# Fitting a nanobody to the helices of a LysR-family regulator

A surface that mixes greasy and charged side chains poses a chemical problem: a binder must cover the hydrocarbon without stripping water from charges it cannot pair. The site on this target, a LysR-family helix-turn-helix protein from an unclassified Paenibacillus, set leucines and a phenylalanine among glutamates, arginines and a lysine.

Target sequence: MEHRLLEYFLAVCEELHFTKAAEKLGISQPTLSQQIRLLENRVGSPLFQRIGKKVYVTEAGEILLKHSRNMFHELDQAQAAINEIQGMQRGRLRIGFCSG

Starting nanobody: EVQLVESGGGLVQPGGSLRLSCTASGMSGLILSMGWYRQAPGNQRELAATIHLFGDTEYADSVKGRFTISRDKNTVYLQMNSLKPEDTAVYYCHLLVYNSDRGLQSYWGQGTQVTVSS

Co-folded model of the target and the binder:
């Protein structure tokens, strides 16, 4: 599953409005709608439903949203931890001299 | 505050090359994607190229094989080769950041003009 589709999904979940989510993402609303339908096909269930003028997240959508948020949070934490060790060189074949 | 500093646009002959760069600073959170979108006069802004968190890339069909996106830390580059008049547009840097407190945050550069003309 391409994580770009989850980015689009999260934007729709936050805005509950396809046009507003598309504006945030910098794409057209038809493109966003097409990508969301692609995601729904890949997970095998509708993730959104329109009732009247409102967009609702389905039960399957709520499940995916919870896990998507957890996934992005863990990636943020992992990136922060990796950034903290960037000042120390690792995995090089050179045995470093430490003069201090 | 988040800042996007773009450079590399300009005027070039058909068949020529340009390299755009955009450096992001001041954000808090996970950069999910950095990319370039373009807008020709009278048209909607559309994707040119995007590079995602672990290096996956996406290109518009019209630029595949001619444009190459790459990222070094907080700087994204767009190498544009074999430029055509149809590539004439304002190119906007785009940054998508996830923060647990604020969710998704979208940032746009001011745009840099690319003109391909004889």
């Amino acid at each position: 599953m391409e994580h770009r589709l989850l980015e689009y999904f999260l934007a729709v979940c936050e805005e509950l409005h396809f046009t507003k989510a598309a504006e945030k993402l910098g794409i057209s609303q038809p493109t966003l709608s097409q990508q969301i339908r692609l995601l729904e096909n890949r997970v095998g269930s509708p993730l959104f439903q329109r009732i009247g003028k409102k967009v609702y997240v389905t039960e399957a959508g709520e499940i995916l949203l919870k896990h998507s948020r957890n996934m992005f949070h863990e990636l943020d934490q992992a990136q922060a931890a990796i950034n903290e060790i960037q000042g120390m060189q690792r995995g090089r074949l050179r045995i470093g001299f430490c003069s201090g | 505050e988040v800042q996007l500093v773009e450079s590399g646009g300009g005027l070039v002959q058909p068949g020529g090359s340009l390299r755009l760069s955009c450096t992001a600073s001041g954000m808090s959170g996970l950069i999910l994607s950095m990319g370039w979108y373009r807008q020709a006069p009278g048209n909607q802004r559309e994707l040119a190229a995007t590079i995602h968190l672990f290096g996956d890339t996406e290109y518009a069909d019209s630029v595949k094989g001619r444009f190459t996106i790459s990222r070094d830390k907080n700087t994204v580059y767009l190498q544009m080769n074999s430029l055509k008049p149809e590539d004439t547009a304002v190119y906007y840097c785009h940054l998508l950041v996830y923060n647990s407190d604020r969710g998704l945050q979208s940032y746009w550069g001011q745009g840099t003009q690319v003109t391909v003309s004889s």

Residues are numbered sequentially along each chain, not by an antibody scheme. All structures and outcomes here were computed, not measured, and real binding may differ. Each variant carried mutations in the nanobody and was compared with the reference, the best design up to that point.

## The CDR2 edge

The first variant changed glutamate 58 to aspartate. Glu58 had lain against the target's Arg4 and formed a salt bridge with it. The ranking was essentially unchanged, and the starting design remained the reference. Asp58 kept both interactions, suggesting that a shorter arm could still deliver the carboxylate.

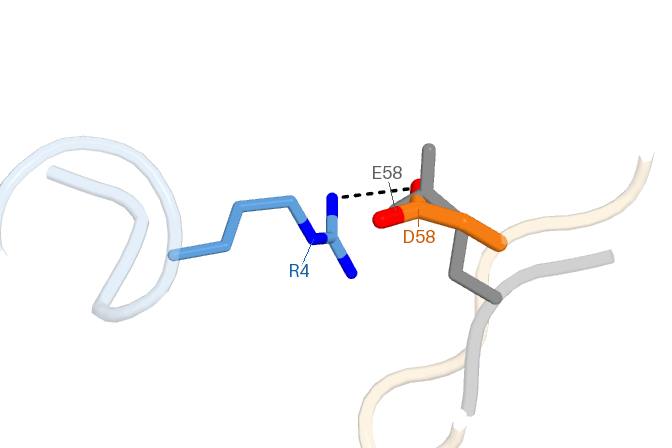
Glutamate 58 to aspartate beside target Arg4, with the old side chain gray, the new one orange and the target's residues blue. The close-ups each come from a single predicted structure, whose polar contacts are dashed; the text goes by what most predictions agree on, which may be fewer bonds.

## CDR3 against the helices

Tyrosine 98 to phenylalanine came together with asparagine 99 to serine. Tyr98 had rested on the target's Leu10 and Phe72, while Asn99 had no lasting contact. The modelled interface improved, and the pair entered the reference. Phe98 additionally reached target Arg69 and His73, the nanobody's Ser100 gained a backbone hydrogen bond to Arg69, and Ser99 stayed unengaged. Losing the hydroxyl may have let the ring settle better, but neither mutation was tested alone.

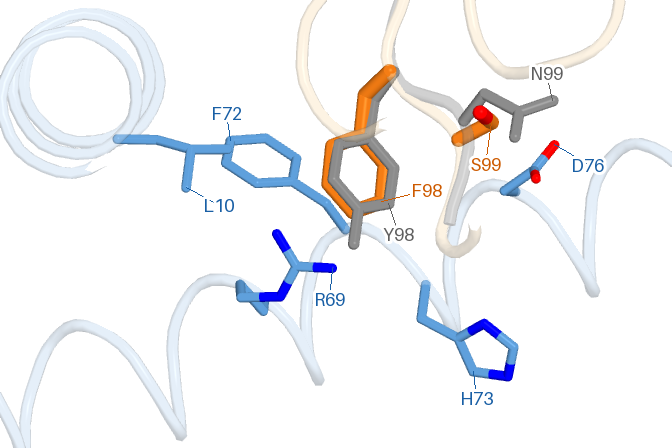
Tyrosine 98 to phenylalanine and asparagine 99 to serine, with target Leu10, Arg69, Phe72, His73 and Asp76.

Next came leucine 104 to isoleucine. Leu104 had touched the target's Leu10, Ala11 and Glu14, its backbone hydrogen-bonding to Glu14 and Lys24. This variant ranked higher and became the reference. Ile104 kept those bonds and lay against Glu7, Leu10 and Lys24. In CDR2, His52 moved its hydrogen bond from target Glu7 to Arg4, and Asp56 gained a salt bridge to Arg4; framework Tyr37 lost a bond to the backbone of target Leu25. Branching nearer the main chain perhaps seated the nanobody differently.

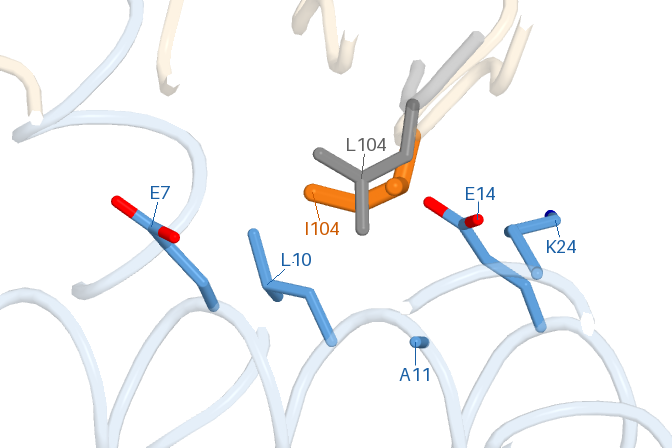
Leucine 104 to isoleucine, with target Glu7, Leu10, Ala11, Glu14 and Lys24.

Isoleucine 104 to histidine replaced that contact with the target's Glu7, Leu10 and Lys24 by a polar ring. The variant ranked far lower. No reliable binding arrangement emerged, so a poor match in shape or polarity could only be suspected.

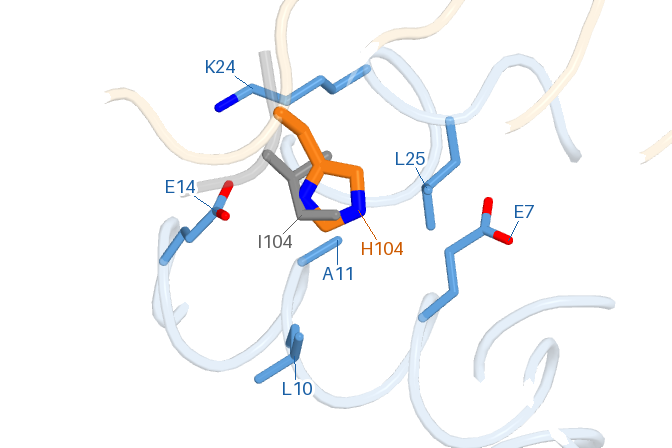
Isoleucine 104 to histidine, with target Glu7, Leu10, Ala11, Glu14, Lys24 and Leu25.

Phenylalanine 98 to isoleucine removed a ring that, in the current reference, lay on the target's Leu10 and Phe72. It was predicted to bind worse. Ile98 touched only Phe72, probably lacking the breadth to span both residues.

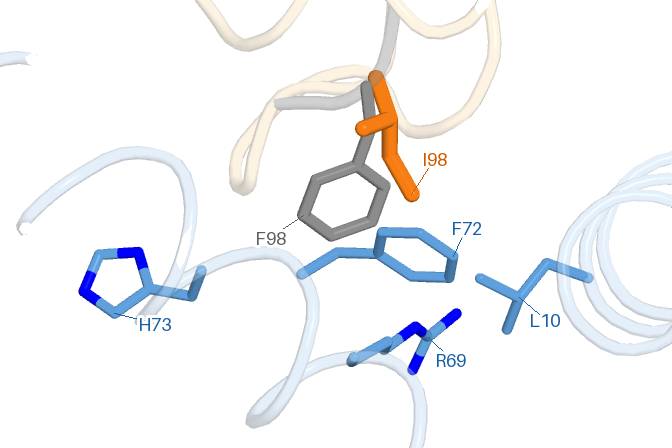
Phenylalanine 98 to isoleucine, with target Leu10, Arg69, Phe72 and His73.

## Around the target's Glu7

One variant combined aspartate 56 to serine with leucine 96 to lysine. Asp56 had paired with the target's Arg4, and Leu96 had leaned on its Leu25. The modelled interface deteriorated. Lys96 formed a salt bridge with target Glu7, but the Leu25 contact vanished, Ser56 found no stable partner, and the nanobody's His94 lost its hydrogen bond to the backbone of target Lys24. The new ion pair apparently did not repay these losses, though the blame could not be divided between the mutations.

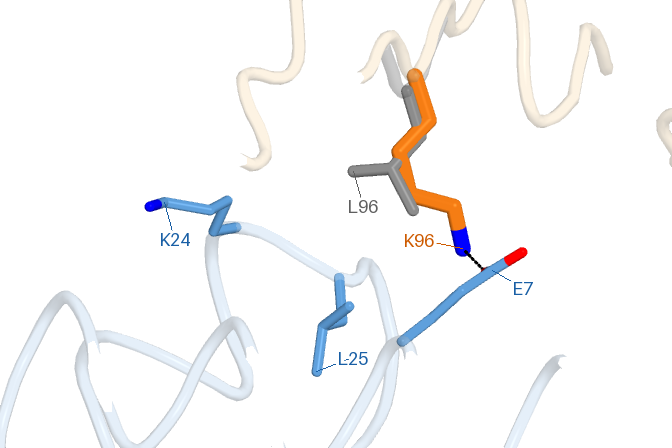
Leucine 96 to lysine, with target Glu7, Lys24 and Leu25.

Leucine 96 to aspartate put an acid in place of the hydrocarbon touching target Leu25. It was predicted to destabilize the complex greatly. Asp96 sat close to target Glu7, and repulsion plus lost packing probably outweighed new hydrogen bonds from the nanobody's Tyr37 to the backbone of target Leu25 and from its Leu53 backbone to target His3.

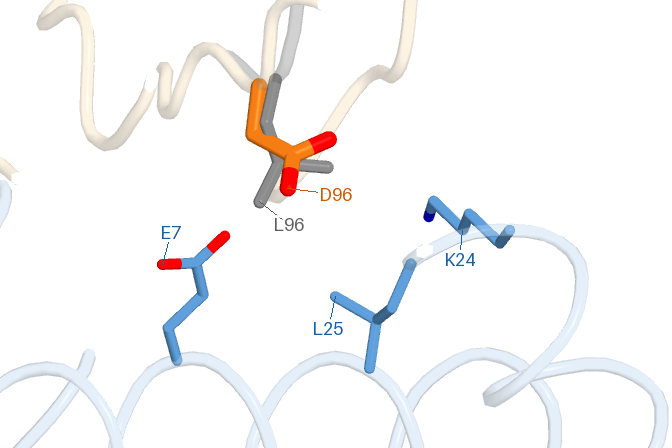
Leucine 96 to aspartate, with target Glu7, Lys24 and Leu25.

In CDR1, leucine 32 to histidine altered a residue covering the target's Glu7 and Phe72. The ranking fell steeply. His32 retained only Phe72. Although the nanobody's Tyr37 regained its bond to target Leu25, Asp56 lost target Arg4 and Ile104 lost its packing on target Lys24, suggesting that a local misfit had spread.

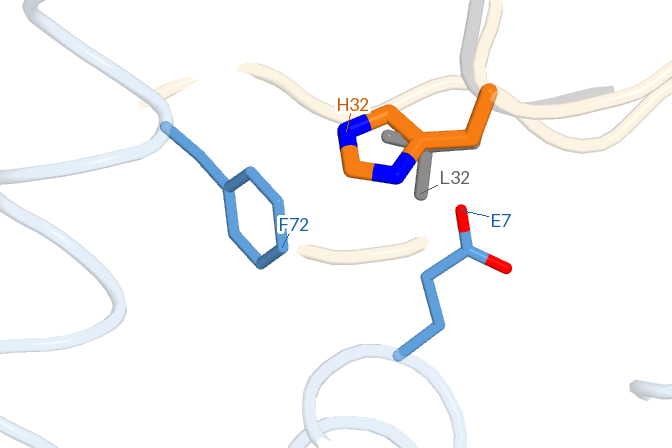
Leucine 32 to histidine, with target Glu7 and Phe72.

Leucine 53 to threonine shortened a CDR2 side chain that had rested on the target's His3. The variant ranked about level, and the reference stood. Thr53 only grazed His3 and Glu7, so the original contact probably contributed little.

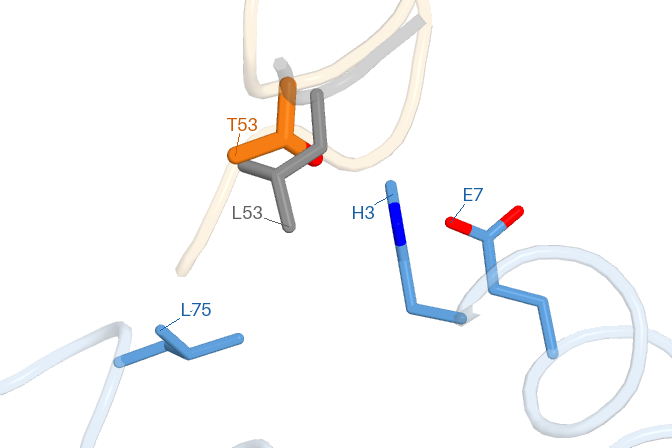
Leucine 53 to threonine, with target His3, Glu7 and Leu75.

Leucine 32 to lysine brought a positive charge to the position covering target Glu7 and Phe72. It was predicted to bind much worse. Lys32 kept both contacts and added a salt bridge to Glu7, while the nanobody's Phe54 left target His3. The contacts alone did not explain so large a drop; the cost of dehydrating the amine may have contributed.

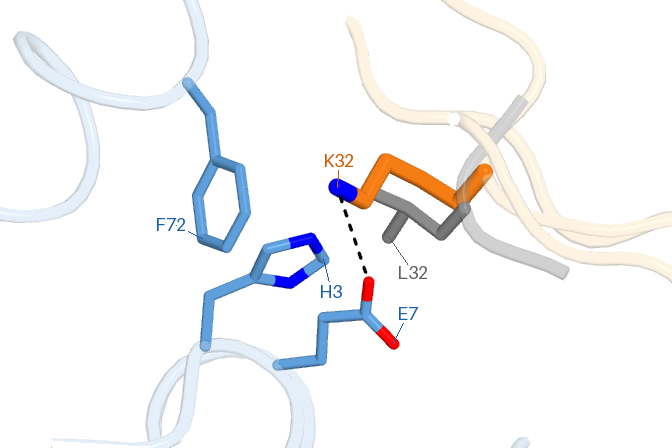
Leucine 32 to lysine, with target His3, Glu7 and Phe72.

Leucine 96 to glutamate offered a longer acid at the contact with target Leu25. It ranked far below the reference. The complex could not be modelled with confidence, but as with aspartate, the nearby Glu7 plausibly disfavored a negative charge.

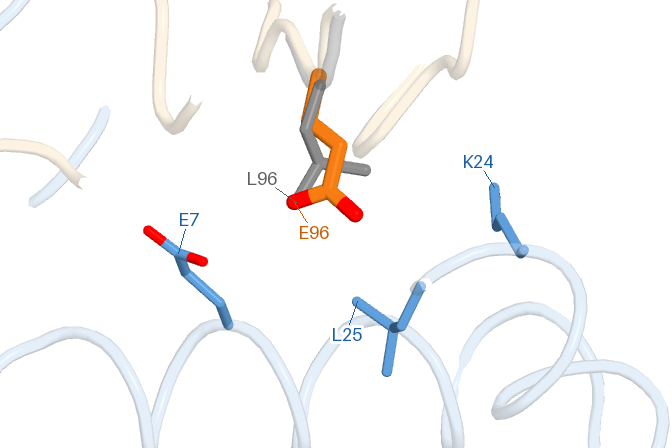
Leucine 96 to glutamate, with target Glu7, Lys24 and Leu25.

## The CDR3 face and the CDR1 rim

Glycine 103 to lysine added a side chain where the loop had merely brushed the target's Glu14. The ranking hardly moved, and the mutation was not kept. Lys103 lay against Glu14 without forming a salt bridge. The nanobody's Phe98 gained contact with target His73 and its Arg102 hydrogen-bonded to target Asn70, but Ser100 lost its bond to His73, so the changes may have cancelled.

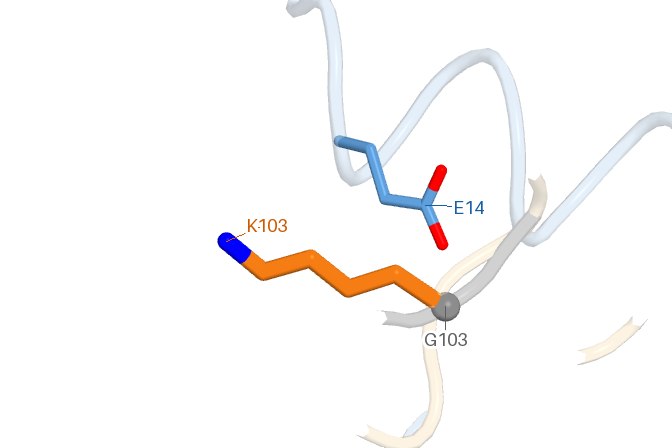
Glycine 103 to lysine, with target Glu14.

Phenylalanine 98 to leucine tried another aliphatic group against the target's Leu10 and Phe72. The variant ranked much lower and yielded no trustworthy arrangement. Together with the isoleucine result, this suggested a preference for an aromatic ring.

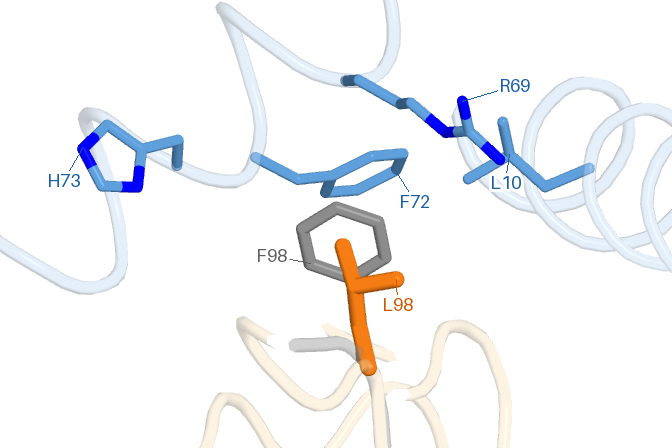
Phenylalanine 98 to leucine, with target Leu10, Arg69, Phe72 and His73.

Leucine 96 to phenylalanine enlarged the group on target Leu25 while keeping it nonpolar. Predicted binding worsened sharply. The nanobody's placement was too uncertain to give contacts, but the rigid ring may simply not have fitted.

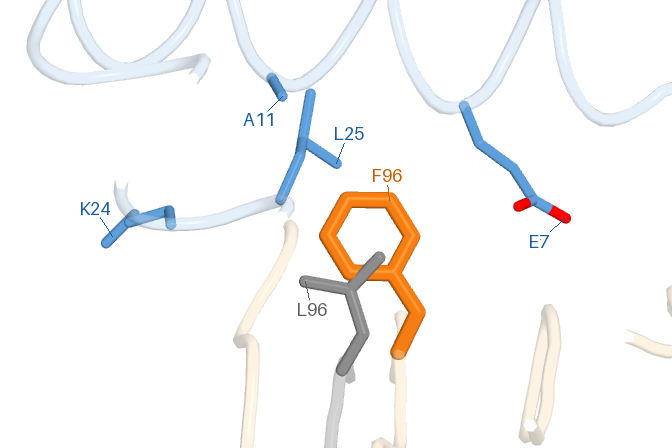
Leucine 96 to phenylalanine, with target Glu7, Ala11, Lys24 and Leu25.

Glycine 29 to serine changed a CDR1 residue that had only skimmed the target's Asp76. It made no clear difference, and the reference stayed. Ser29 remained just as marginal, consistent with a tolerant rim position, although the nanobody's Phe54 lost contact with target Leu75.

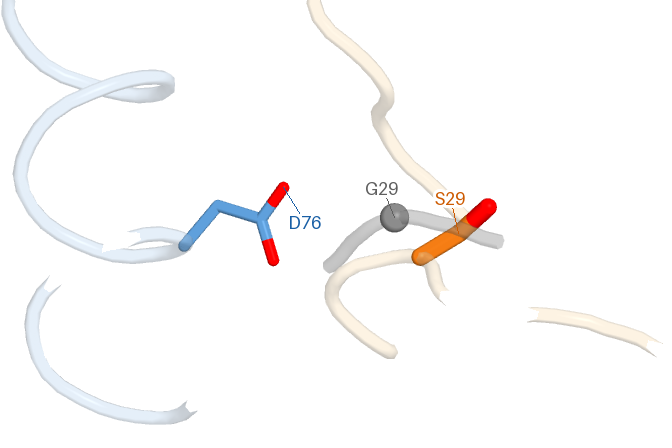
Glycine 29 to serine, with target Asp76.

Isoleucine 104 to tryptophan placed a bulky side chain where the reference met target Glu7, Leu10 and Lys24. The modelled interface deteriorated severely, leaving no dependable structure. As with histidine, a ring seemed ill-suited to a space that had accepted leucine and isoleucine.

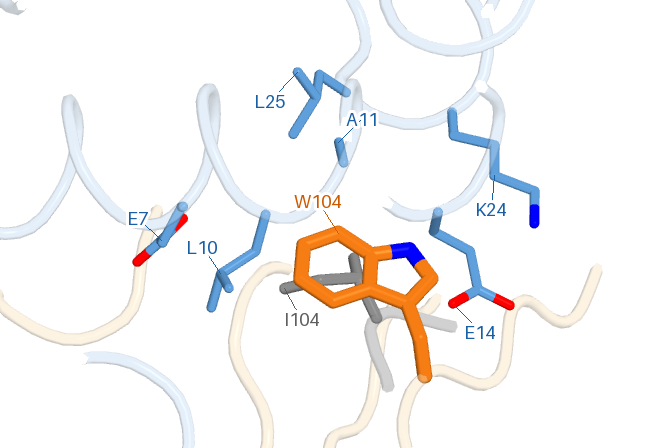
Isoleucine 104 to tryptophan, with target Glu7, Leu10, Ala11, Glu14, Lys24 and Leu25.

Glycine 103 to leucine introduced a branched hydrocarbon at the faint contact with target Glu14. It was predicted to stabilize the complex and became the reference. Leu103 reached the target's Leu10, Glu14, Leu65 and Arg69, and Phe98 gained target His73, though Ile104 lost its backbone bond to Glu14. Leucine probably covered nonpolar surface that glycine had left open and lysine had not reached.

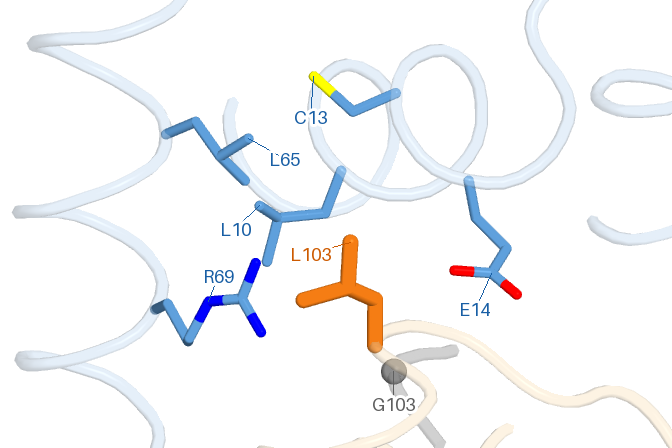
Glycine 103 to leucine, with target Leu10, Cys13, Glu14, Leu65 and Arg69.

## The interface as a whole

That variant was the best overall, carrying Phe98, Ser99, Leu103 and Ile104. It ranked far higher than the starting nanobody, although its predicted interface was only moderately confident.

Final nanobody: EVQLVESGGGLVQPGGSLRLSCTASGMSGLILSMGWYRQAPGNQRELAATIHLFGDTEYADSVKGRFTISRDKNTVYLQMNSLKPEDTAVYYCHLLVFSSDRLIQSYWGQGTQVTVSS

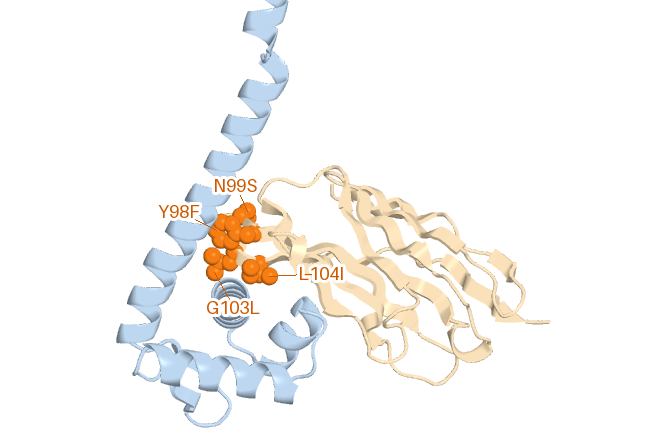
The whole final complex, with the target pale blue, the nanobody pale orange and side chains that differ from the start as orange spheres.

The predictions favored a nonpolar center with closely matched shapes. The nanobody needed an aromatic ring at 98 over the target's Leu10 and Phe72, and did best with leucine at 103 toward Leu65 and isoleucine at 104 between Leu10 and Lys24. Leucine was also preferred at 32, against target Phe72, and at 96, against target Leu25.

Polar contacts surrounded this center: the nanobody's His52, Asp56 and Glu58 met target Arg4, Ser100 bonded to target Arg69 and His73, and His94, Ile104 and Ser106 bonded to target Lys24. Either acid served at 58, and positions 29 and 53 tolerated small polar residues.

The predictions argued against rings at 96 or 104, aliphatic replacements at 98, histidine at 32 and acids at 96. They also discouraged trading a packed leucine for lysine to reach the target's Glu7: both such variants formed the salt bridge and still ranked lower.